Tuning a minibinder against a DUF7673 protein

The target is a DUF7673 domain-containing protein from Pseudomonadota, possibly just one domain of it: MIPGTSATTPPQRRPVILHVSFDEAGAAIGRLLAIAMPPTRAAETGASWKVADFLLAWWNGDECGHFPIIHLCNVDAVIAEDMLTIMAYLAQESTTYADAWGYRDAMGDLWVRYRGDPAEAV

The starting design is a 91-residue minibinder: GSGEKREIREAIVDYIDEDGNEHELTISGTVRITDKLIVLKSRDRQVTLEKLDNGGYDSFITPYQMFKRNRVIEAAIYFADGTEKIIDAER

Backbone model:
Amino acid sequence: MIPGTSATTPPQRRPVILHVSFDEAGAAIGRLLAIAMPPTRAAETGASWKVADFLLAWWNGDECGHFPIIHLCNVDAVIAEDMLTIMAYLAQESTTYADAWGYRDAMGDLWVRYRGDPAEAV
Amino acid sequence: GSGEKREIREAIVDYIDEDGNEHELTISGTVRITDKLIVLKSRDRQVTLEKLDNGGYDSFITPYQMFKRNRVIEAAIYFADGTEKIIDAER
Repeated sequence: MIPGTSATTPPQRRPVILHVSFDEAGAAIGRLLAIAMPPTRAAETGASWKVADFLLAWWNGDECGHFPIIHLCNVDAVIAEDMLTIMAYLAQESTTYADAWGYRDAMGDLWVRYRGDPAEAV
Repeated sequence: GSGEKREIREAIVDYIDEDGNEHELTISGTVRITDKLIVLKSRDRQVTLEKLDNGGYDSFITPYQMFKRNRVIEAAIYFADGTEKIIDAER
């Protein structure tokens, strides 16, 4: 703390978690899926695999891998915003997975592409 | 169209797994129902029923059977308010 500032008396506490609707979370998931699963493998970017790590860690971190939090610093701000949107929704809800928005098959395809046998990838 | 989250006393889902074996699961908690999805949630798992073009349903149990696609035979949802919804998906 810098001497002579009011940093030791913090402002009114804001809510930590903002409300995110079911539809807002679903739209964020859809945008992230499109980034991780472009029409061709050649269109994948450095963000594509980081987004895949995020979505798969949410789906099942024990079976599908982990997401290092530092990757939030290494994706475009709009991508990080979608990740935070999903996390804010999850913080408001009991157990919820992407299947709830109808993305089960998309998550399965994501898993095959990034965790499955390369010969089986489509 | 996102459907309203409702409290349920329980839901009973009869399904056939990928090997052809019949099973019954029971789950309590909440449900969200839309035109294409019935999403049942408890503290530890989510059971999703996805409506097919032919009017039947596939089911997914996340995370415990997340890689398996099951065929729904029948689902009975008993709401906390005493009403019920019965889905006969095997036709």

Every structure and binding outcome here is a computer prediction, and none has been measured.

The binder meets the target with several strands and their connecting loops. In the middle, binder K41, R43, Q46, T48 and T62 line the target stretch from E93 to A100, where a loop runs into a helix. Binder M66 and F67 rest against target W59, and binder R69 forms a salt bridge with target D105. Elsewhere, binder S2 and R32 both lean on target F22.

Each round mutates the parent, meaning the best binder so far, and only an improvement replaces it.

Round 1. According to the prediction, the R45→V + R69→E variant binds far worse than the parent. Binder R45 only grazes target T95, while R69 pairs with target D105. The variant has no reliable pose to inspect. A glutamate facing that aspartate would plausibly turn attraction into repulsion, but either mutation could contribute to the loss.

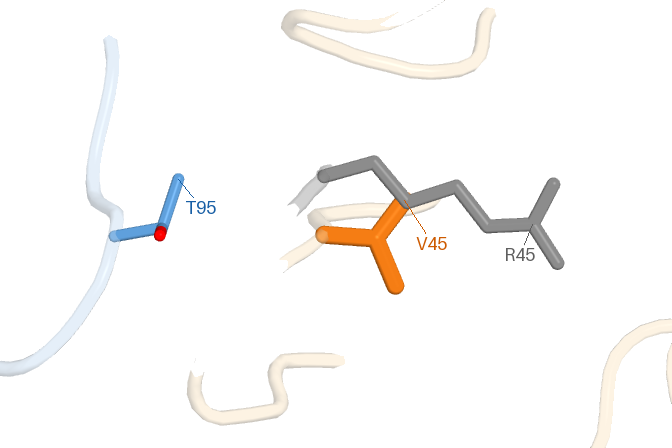
Binder R45→V beside target T95, with the old side chain in gray, the new one in orange and the target in blue. Here and below, any dashes link polar atoms that lie close in one sampled model; some don't hold up in repeat predictions, and the text doesn't count them.

Round 2. With R43→Y + F60→E, predicted binding worsens sharply. In the parent, R43 makes a backbone hydrogen bond to target T95, and F60 lies against target R104. Glutamate might seem a natural partner for that arginine, but it gives up a broad aromatic face. The variant cannot be placed with confidence, and the two effects cannot be separated.

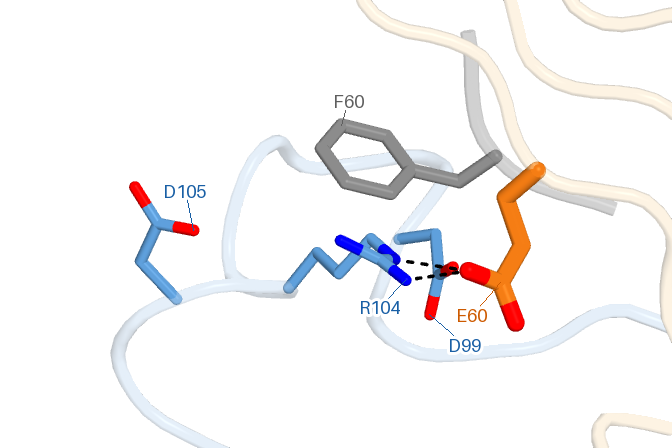
Binder F60→E with target D99, R104 and D105.

Round 3. Under K41→N, interaction with the target is expected to be favoured. The lysine has a salt bridge to target E93 and a hydrogen bond to target T96. Asparagine instead bonds to the backbone of target T95, and binder L37 loses touch with target W101. A short amide may suit this loop better than a long, flexible lysine, whose exposed salt bridge could be worth little. N41 is carried forward.

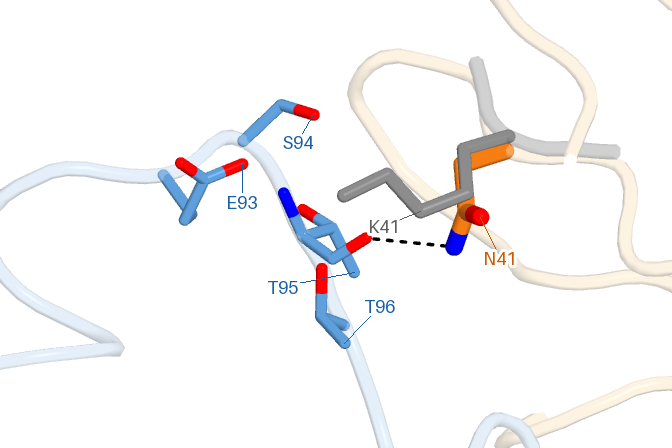
Binder K41→N with target E93, S94, T95 and T96.

Round 4. The Q46→Y variant is predicted to bind far worse than the parent. Glutamine hydrogen-bonds to the backbone of target Y97 and fits against target Y97 and A100. No dependable pose emerges with tyrosine, whose rigid ring may be too large for this central spot.

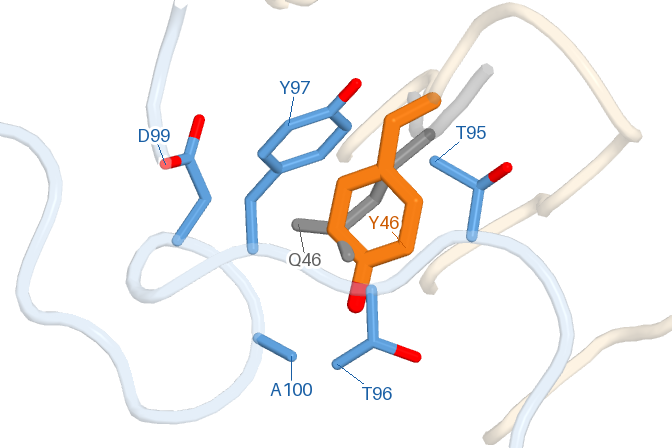
Binder Q46→Y with target Y97, D99 and A100.

Round 5. With R32→I, computed binding worsens. Isoleucine still touches target F22, as arginine does, but binder S2 no longer does. Although a hydrophobic residue looks apt beside phenylalanine, arginine's longer, more flexible chain may preserve the local arrangement better.

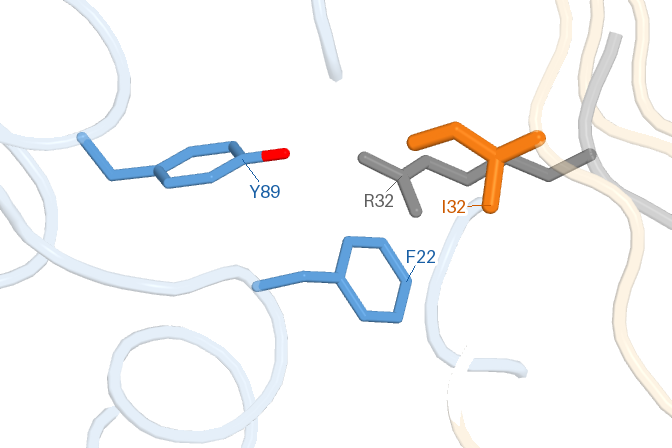
Binder R32→I with target F22 and Y89.

Round 6. Under R32→W + M66→G, the modelled interaction is strongly disfavoured. The parent's R32 leans on target F22, while its M66 covers target W59 and N60 and makes a backbone hydrogen bond to target R104. The variant's placement is uncertain. Glycine removes the methionine's packing surface and may loosen the loop, though the bulky tryptophan could also be responsible.

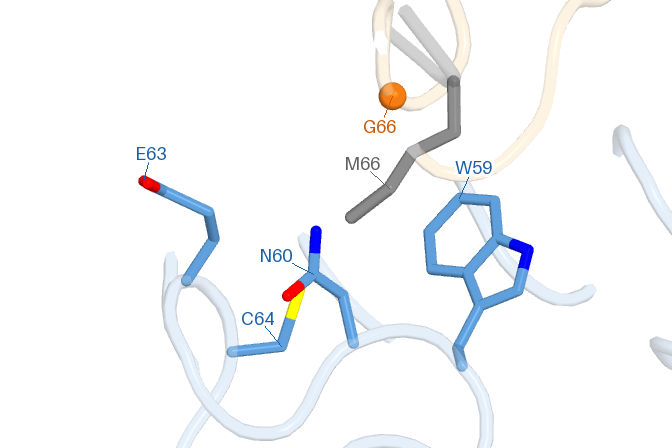
Binder M66→G, laid onto the parent's pose, with target W59, N60, E63 and C64.

Round 7. According to the prediction, the R45→K variant binds about as well as the parent. Both side chains only brush target T95, and both are positive, so the swap changes little. The parent keeps R45.

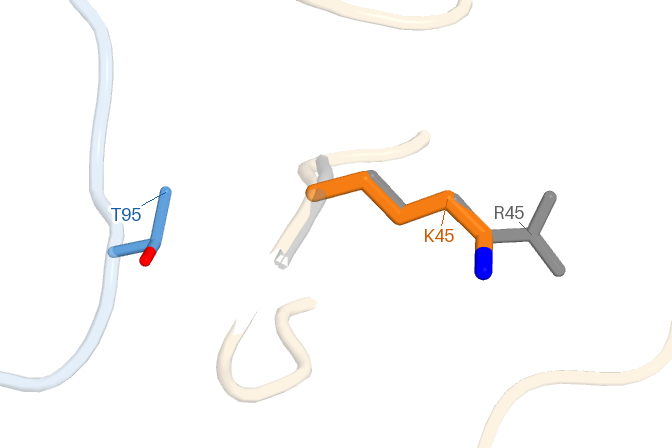
Binder R45→K with target T95.

Round 8. With T62→P, predicted binding holds. Proline keeps threonine's contact with target Y97 but lacks its hydrogen bond to target D99. Binder Q46 and T48 now bond to that aspartate and binder F60 settles against it, while Q46 leaves target A100. The neighbours appear to make up for the missing hydroxyl. T62 stays.

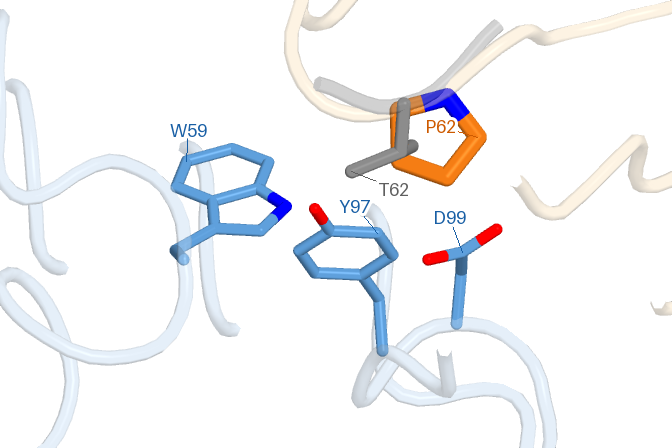
Binder T62→P with target W59, Y97 and D99.

Round 9. Under R32→Y + N41→F, the interaction is expected to be disfavoured. Tyrosine stays on target F22, but binder S2 again loses that contact. Phenylalanine trades the hydrogen bond to the backbone of target T95 for packing against target T96 and A100. Either loss could explain the decline.

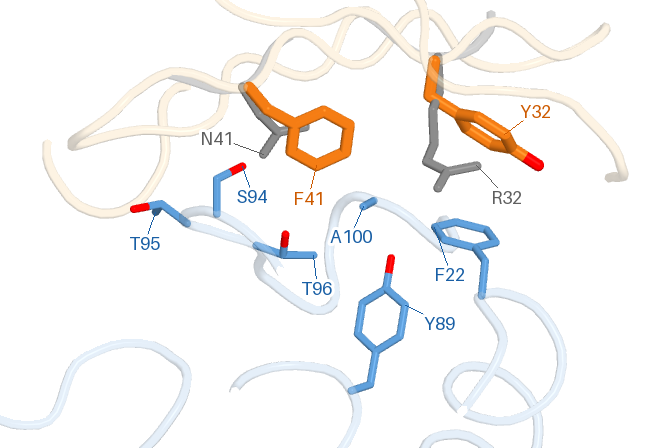
Binder R32→Y + N41→F with target F22, Y89, T95, T96 and A100.

Round 10. The T48→Y variant is computed to bind far worse than the parent. The small threonine sits against target D99, and with tyrosine there is no trustworthy pose. As at binder position 46, a large ring may crowd the place where the strand meets the target.

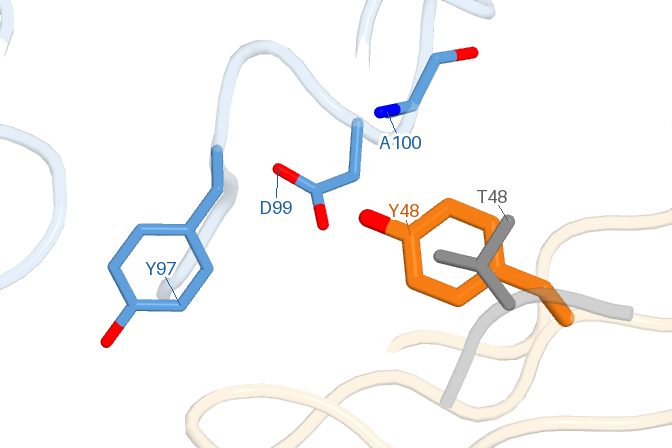
Binder T48→Y with target Y97, D99 and A100.

Round 11. With F60→Y, modelled binding is about unchanged. Either ring lies against target R104, which suggests that the aromatic face does the work and the hydroxyl adds little. The parent keeps F60.

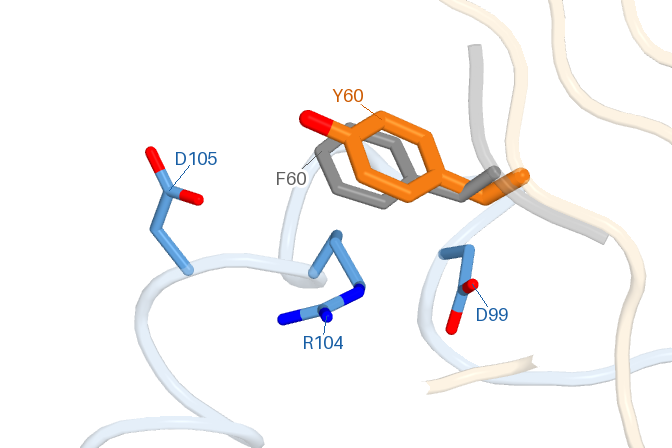
Binder F60→Y with target D99, R104 and D105.

Round 12. Under R43→D + M66→F, the predicted interaction is disfavoured. Aspartate retains the backbone hydrogen bond to target T95. Phenylalanine keeps all of methionine's partners and adds target E63 and C64. The contacts do not explain the decline, and they show that touching more of the target need not help.

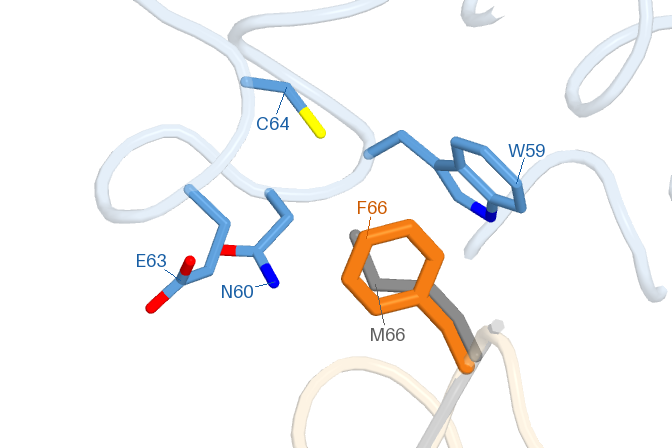
Binder M66→F with target W59, N60, E63 and C64.

Round 13. According to the prediction, the Q46→I variant binds better than the parent. Isoleucine gives up glutamine's hydrogen bond to the backbone of target Y97 and its contact with target A100. It nestles against target Y97 and D99, and binder T62 gains packing against that aspartate too. A compact hydrophobic side chain seems to fit well enough to outweigh the lost bond, without tyrosine's bulk. I46 joins N41 in the parent.

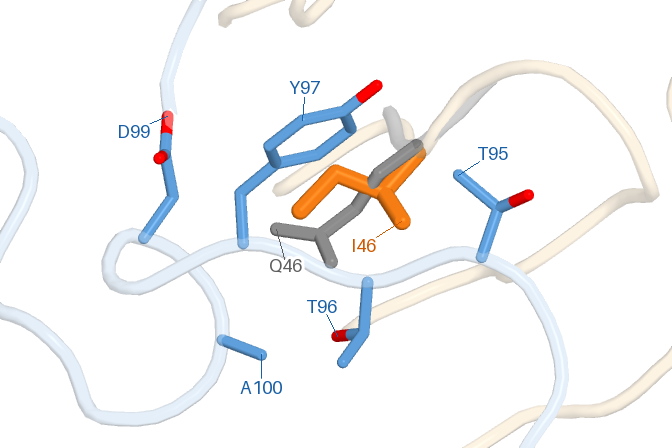
Binder Q46→I with target Y97, D99 and A100.

Round 14. With P63→Y, computed binding falls steeply. The proline is tucked against target N60 and Y97, and the variant finds no convincing pose. Proline restricts the backbone, so replacing it may both reshape the loop and add a ring that has no room.

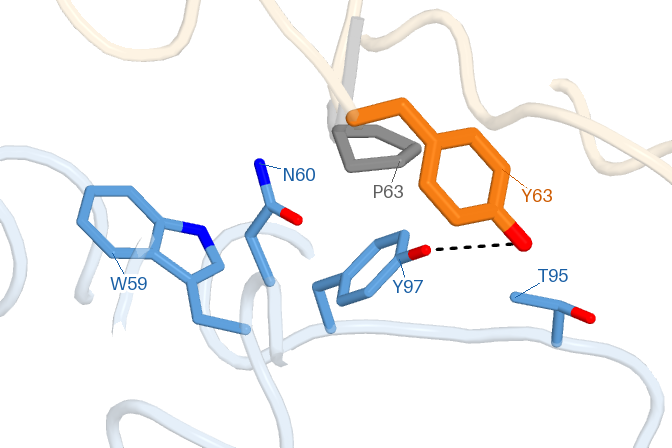
Binder P63→Y with target W59, N60, T95 and Y97.

Round 15. Under R45→N, the interaction is expected to weaken. Asparagine, like arginine, hardly meets target T95, so direct contacts offer no explanation. Since lysine is tolerated here, the loss of positive charge may be what matters.

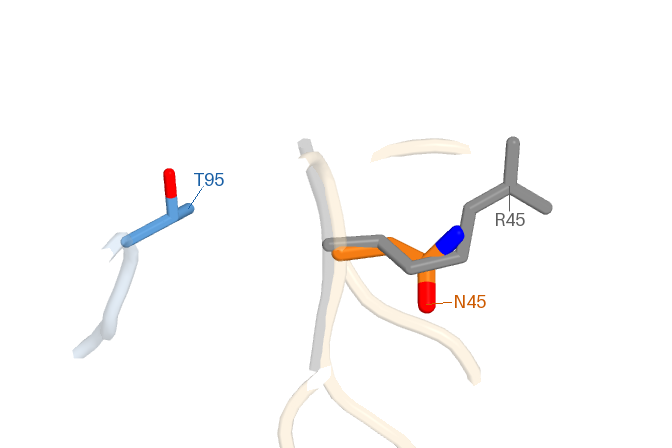
Binder R45→N with target T95.

Round 16. The R43→S + S59→L variant is predicted to bind better than the parent. Serine keeps the backbone hydrogen bond to target T95, and binder position 59 has no lasting target contact before or after. Binder L37 gains contact with target G102, while T48 loses its contact with target D99. These shifts give no clear cause. Serine might ease the loop, or leucine might steady its strand, but neither is tested alone. Both are carried forward.

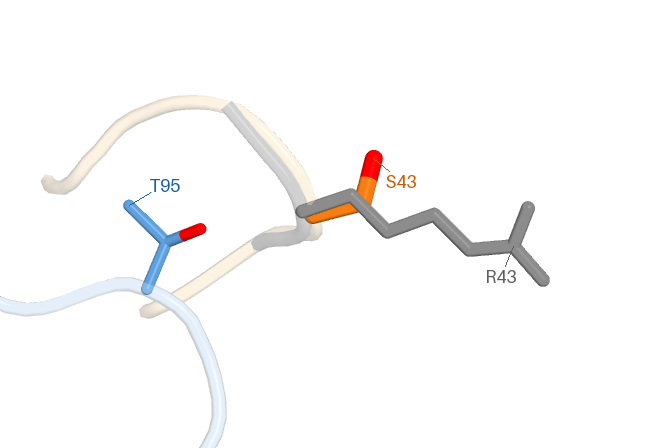
Binder R43→S with target T95.

Round 17. With T62→R, modelled binding holds. Arginine keeps the packing against target Y97 and D99, replaces the hydrogen bond to that aspartate with a salt bridge, and reaches target W59. Binder E50 leaves the like-charged target D105 and pairs with target R104, while binder I46 and T48 pick up target T96 and D99, respectively. However, binder L37 comes away from target W101 and G102. Gains and losses seem to cancel, and T62 stays.

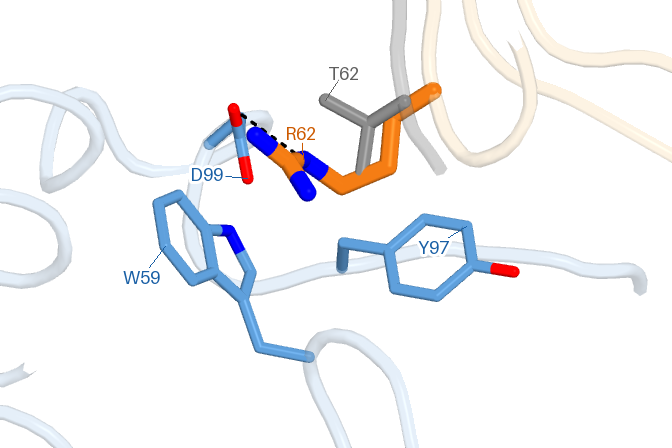
Binder T62→R with target W59, Y97 and D99.

Round 18. Under R45→E, the computed interaction is disfavoured. Contact with target T95 remains marginal. Taken with the lysine and asparagine results, this suggests a longer-range benefit from positive charge, which would make sense against a site with several acidic residues.

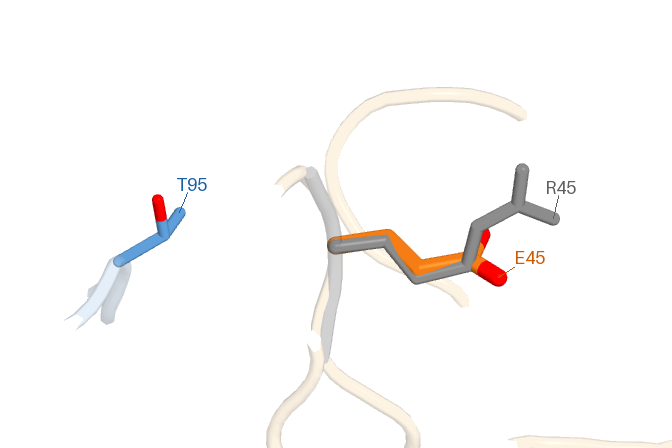
Binder R45→E with target T95.

Round 19. According to the prediction, the I46→V variant binds worse than the parent. Valine keeps target Y97 but touches target T96 in place of D99. Binder P63 loses its packing and backbone hydrogen bond with target N60, and binder L37 loses target W101. Valine is just one carbon smaller, so underfilling this spot may shift how the whole binder sits.

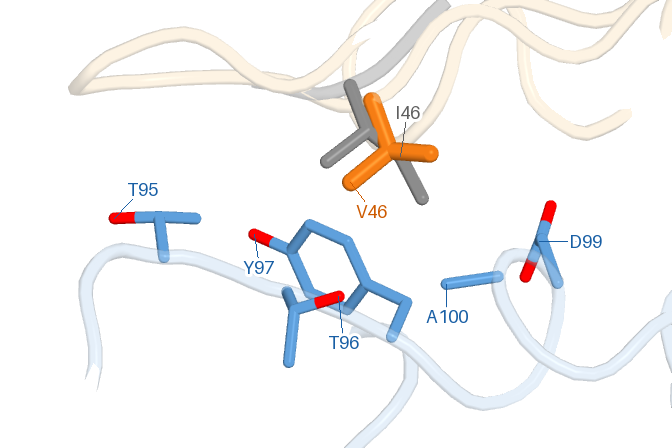
Binder I46→V with target T96, Y97 and D99.

The best design comes from round 16 and carries K41→N + R43→S + Q46→I + S59→L. It is predicted to bind far better than the start, with a confidently modelled interface.

Its sequence is: GSGEKREIREAIVDYIDEDGNEHELTISGTVRITDKLIVLNSSDRIVTLEKLDNGGYDLFITPYQMFKRNRVIEAAIYFADGTEKIIDAER

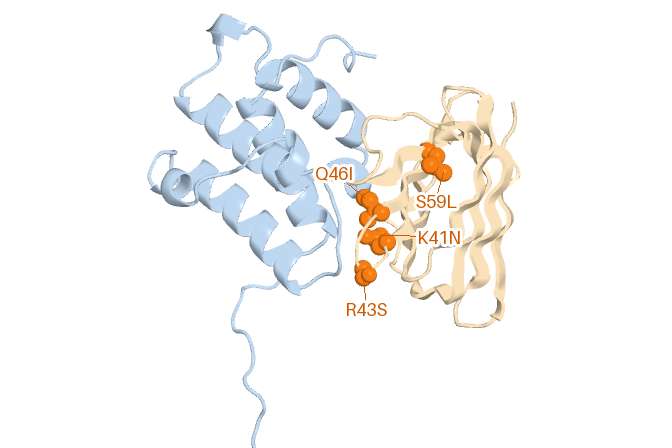
The whole final complex, with the target in pale blue, the binder in pale orange and the side chains of K41→N + R43→S + Q46→I + S59→L as orange spheres.

The predictions favour a binder that fits closely along target T95 to D99. At binder position 41 they prefer a short polar side chain, with asparagine hydrogen-bonding to target T95 and T96 in the final design. At binder position 46 they prefer a medium-sized hydrophobe, with isoleucine ahead of glutamine, valine and tyrosine. Binder position 43 bonds through the backbone, and serine there is supported only together with L59. Binder position 62 is more forgiving, accepting threonine, proline or arginine against target Y97.

Around that centre, the predictions favour keeping the binder's aromatic ring at 60 against target R104, proline at 63 against target N60 and Y97, arginine at 32 on target F22, and a positive charge at 45. The best design also retains M66 and F67 on target W59 and the salt bridge from R69 to target D105, though none of these is tested alone. The changes to avoid on the binder are tyrosine, and probably other bulky rings, at 46, 48 or 63, shrinking I46, and removing or reversing the charge at 45, even though that residue scarcely meets the target.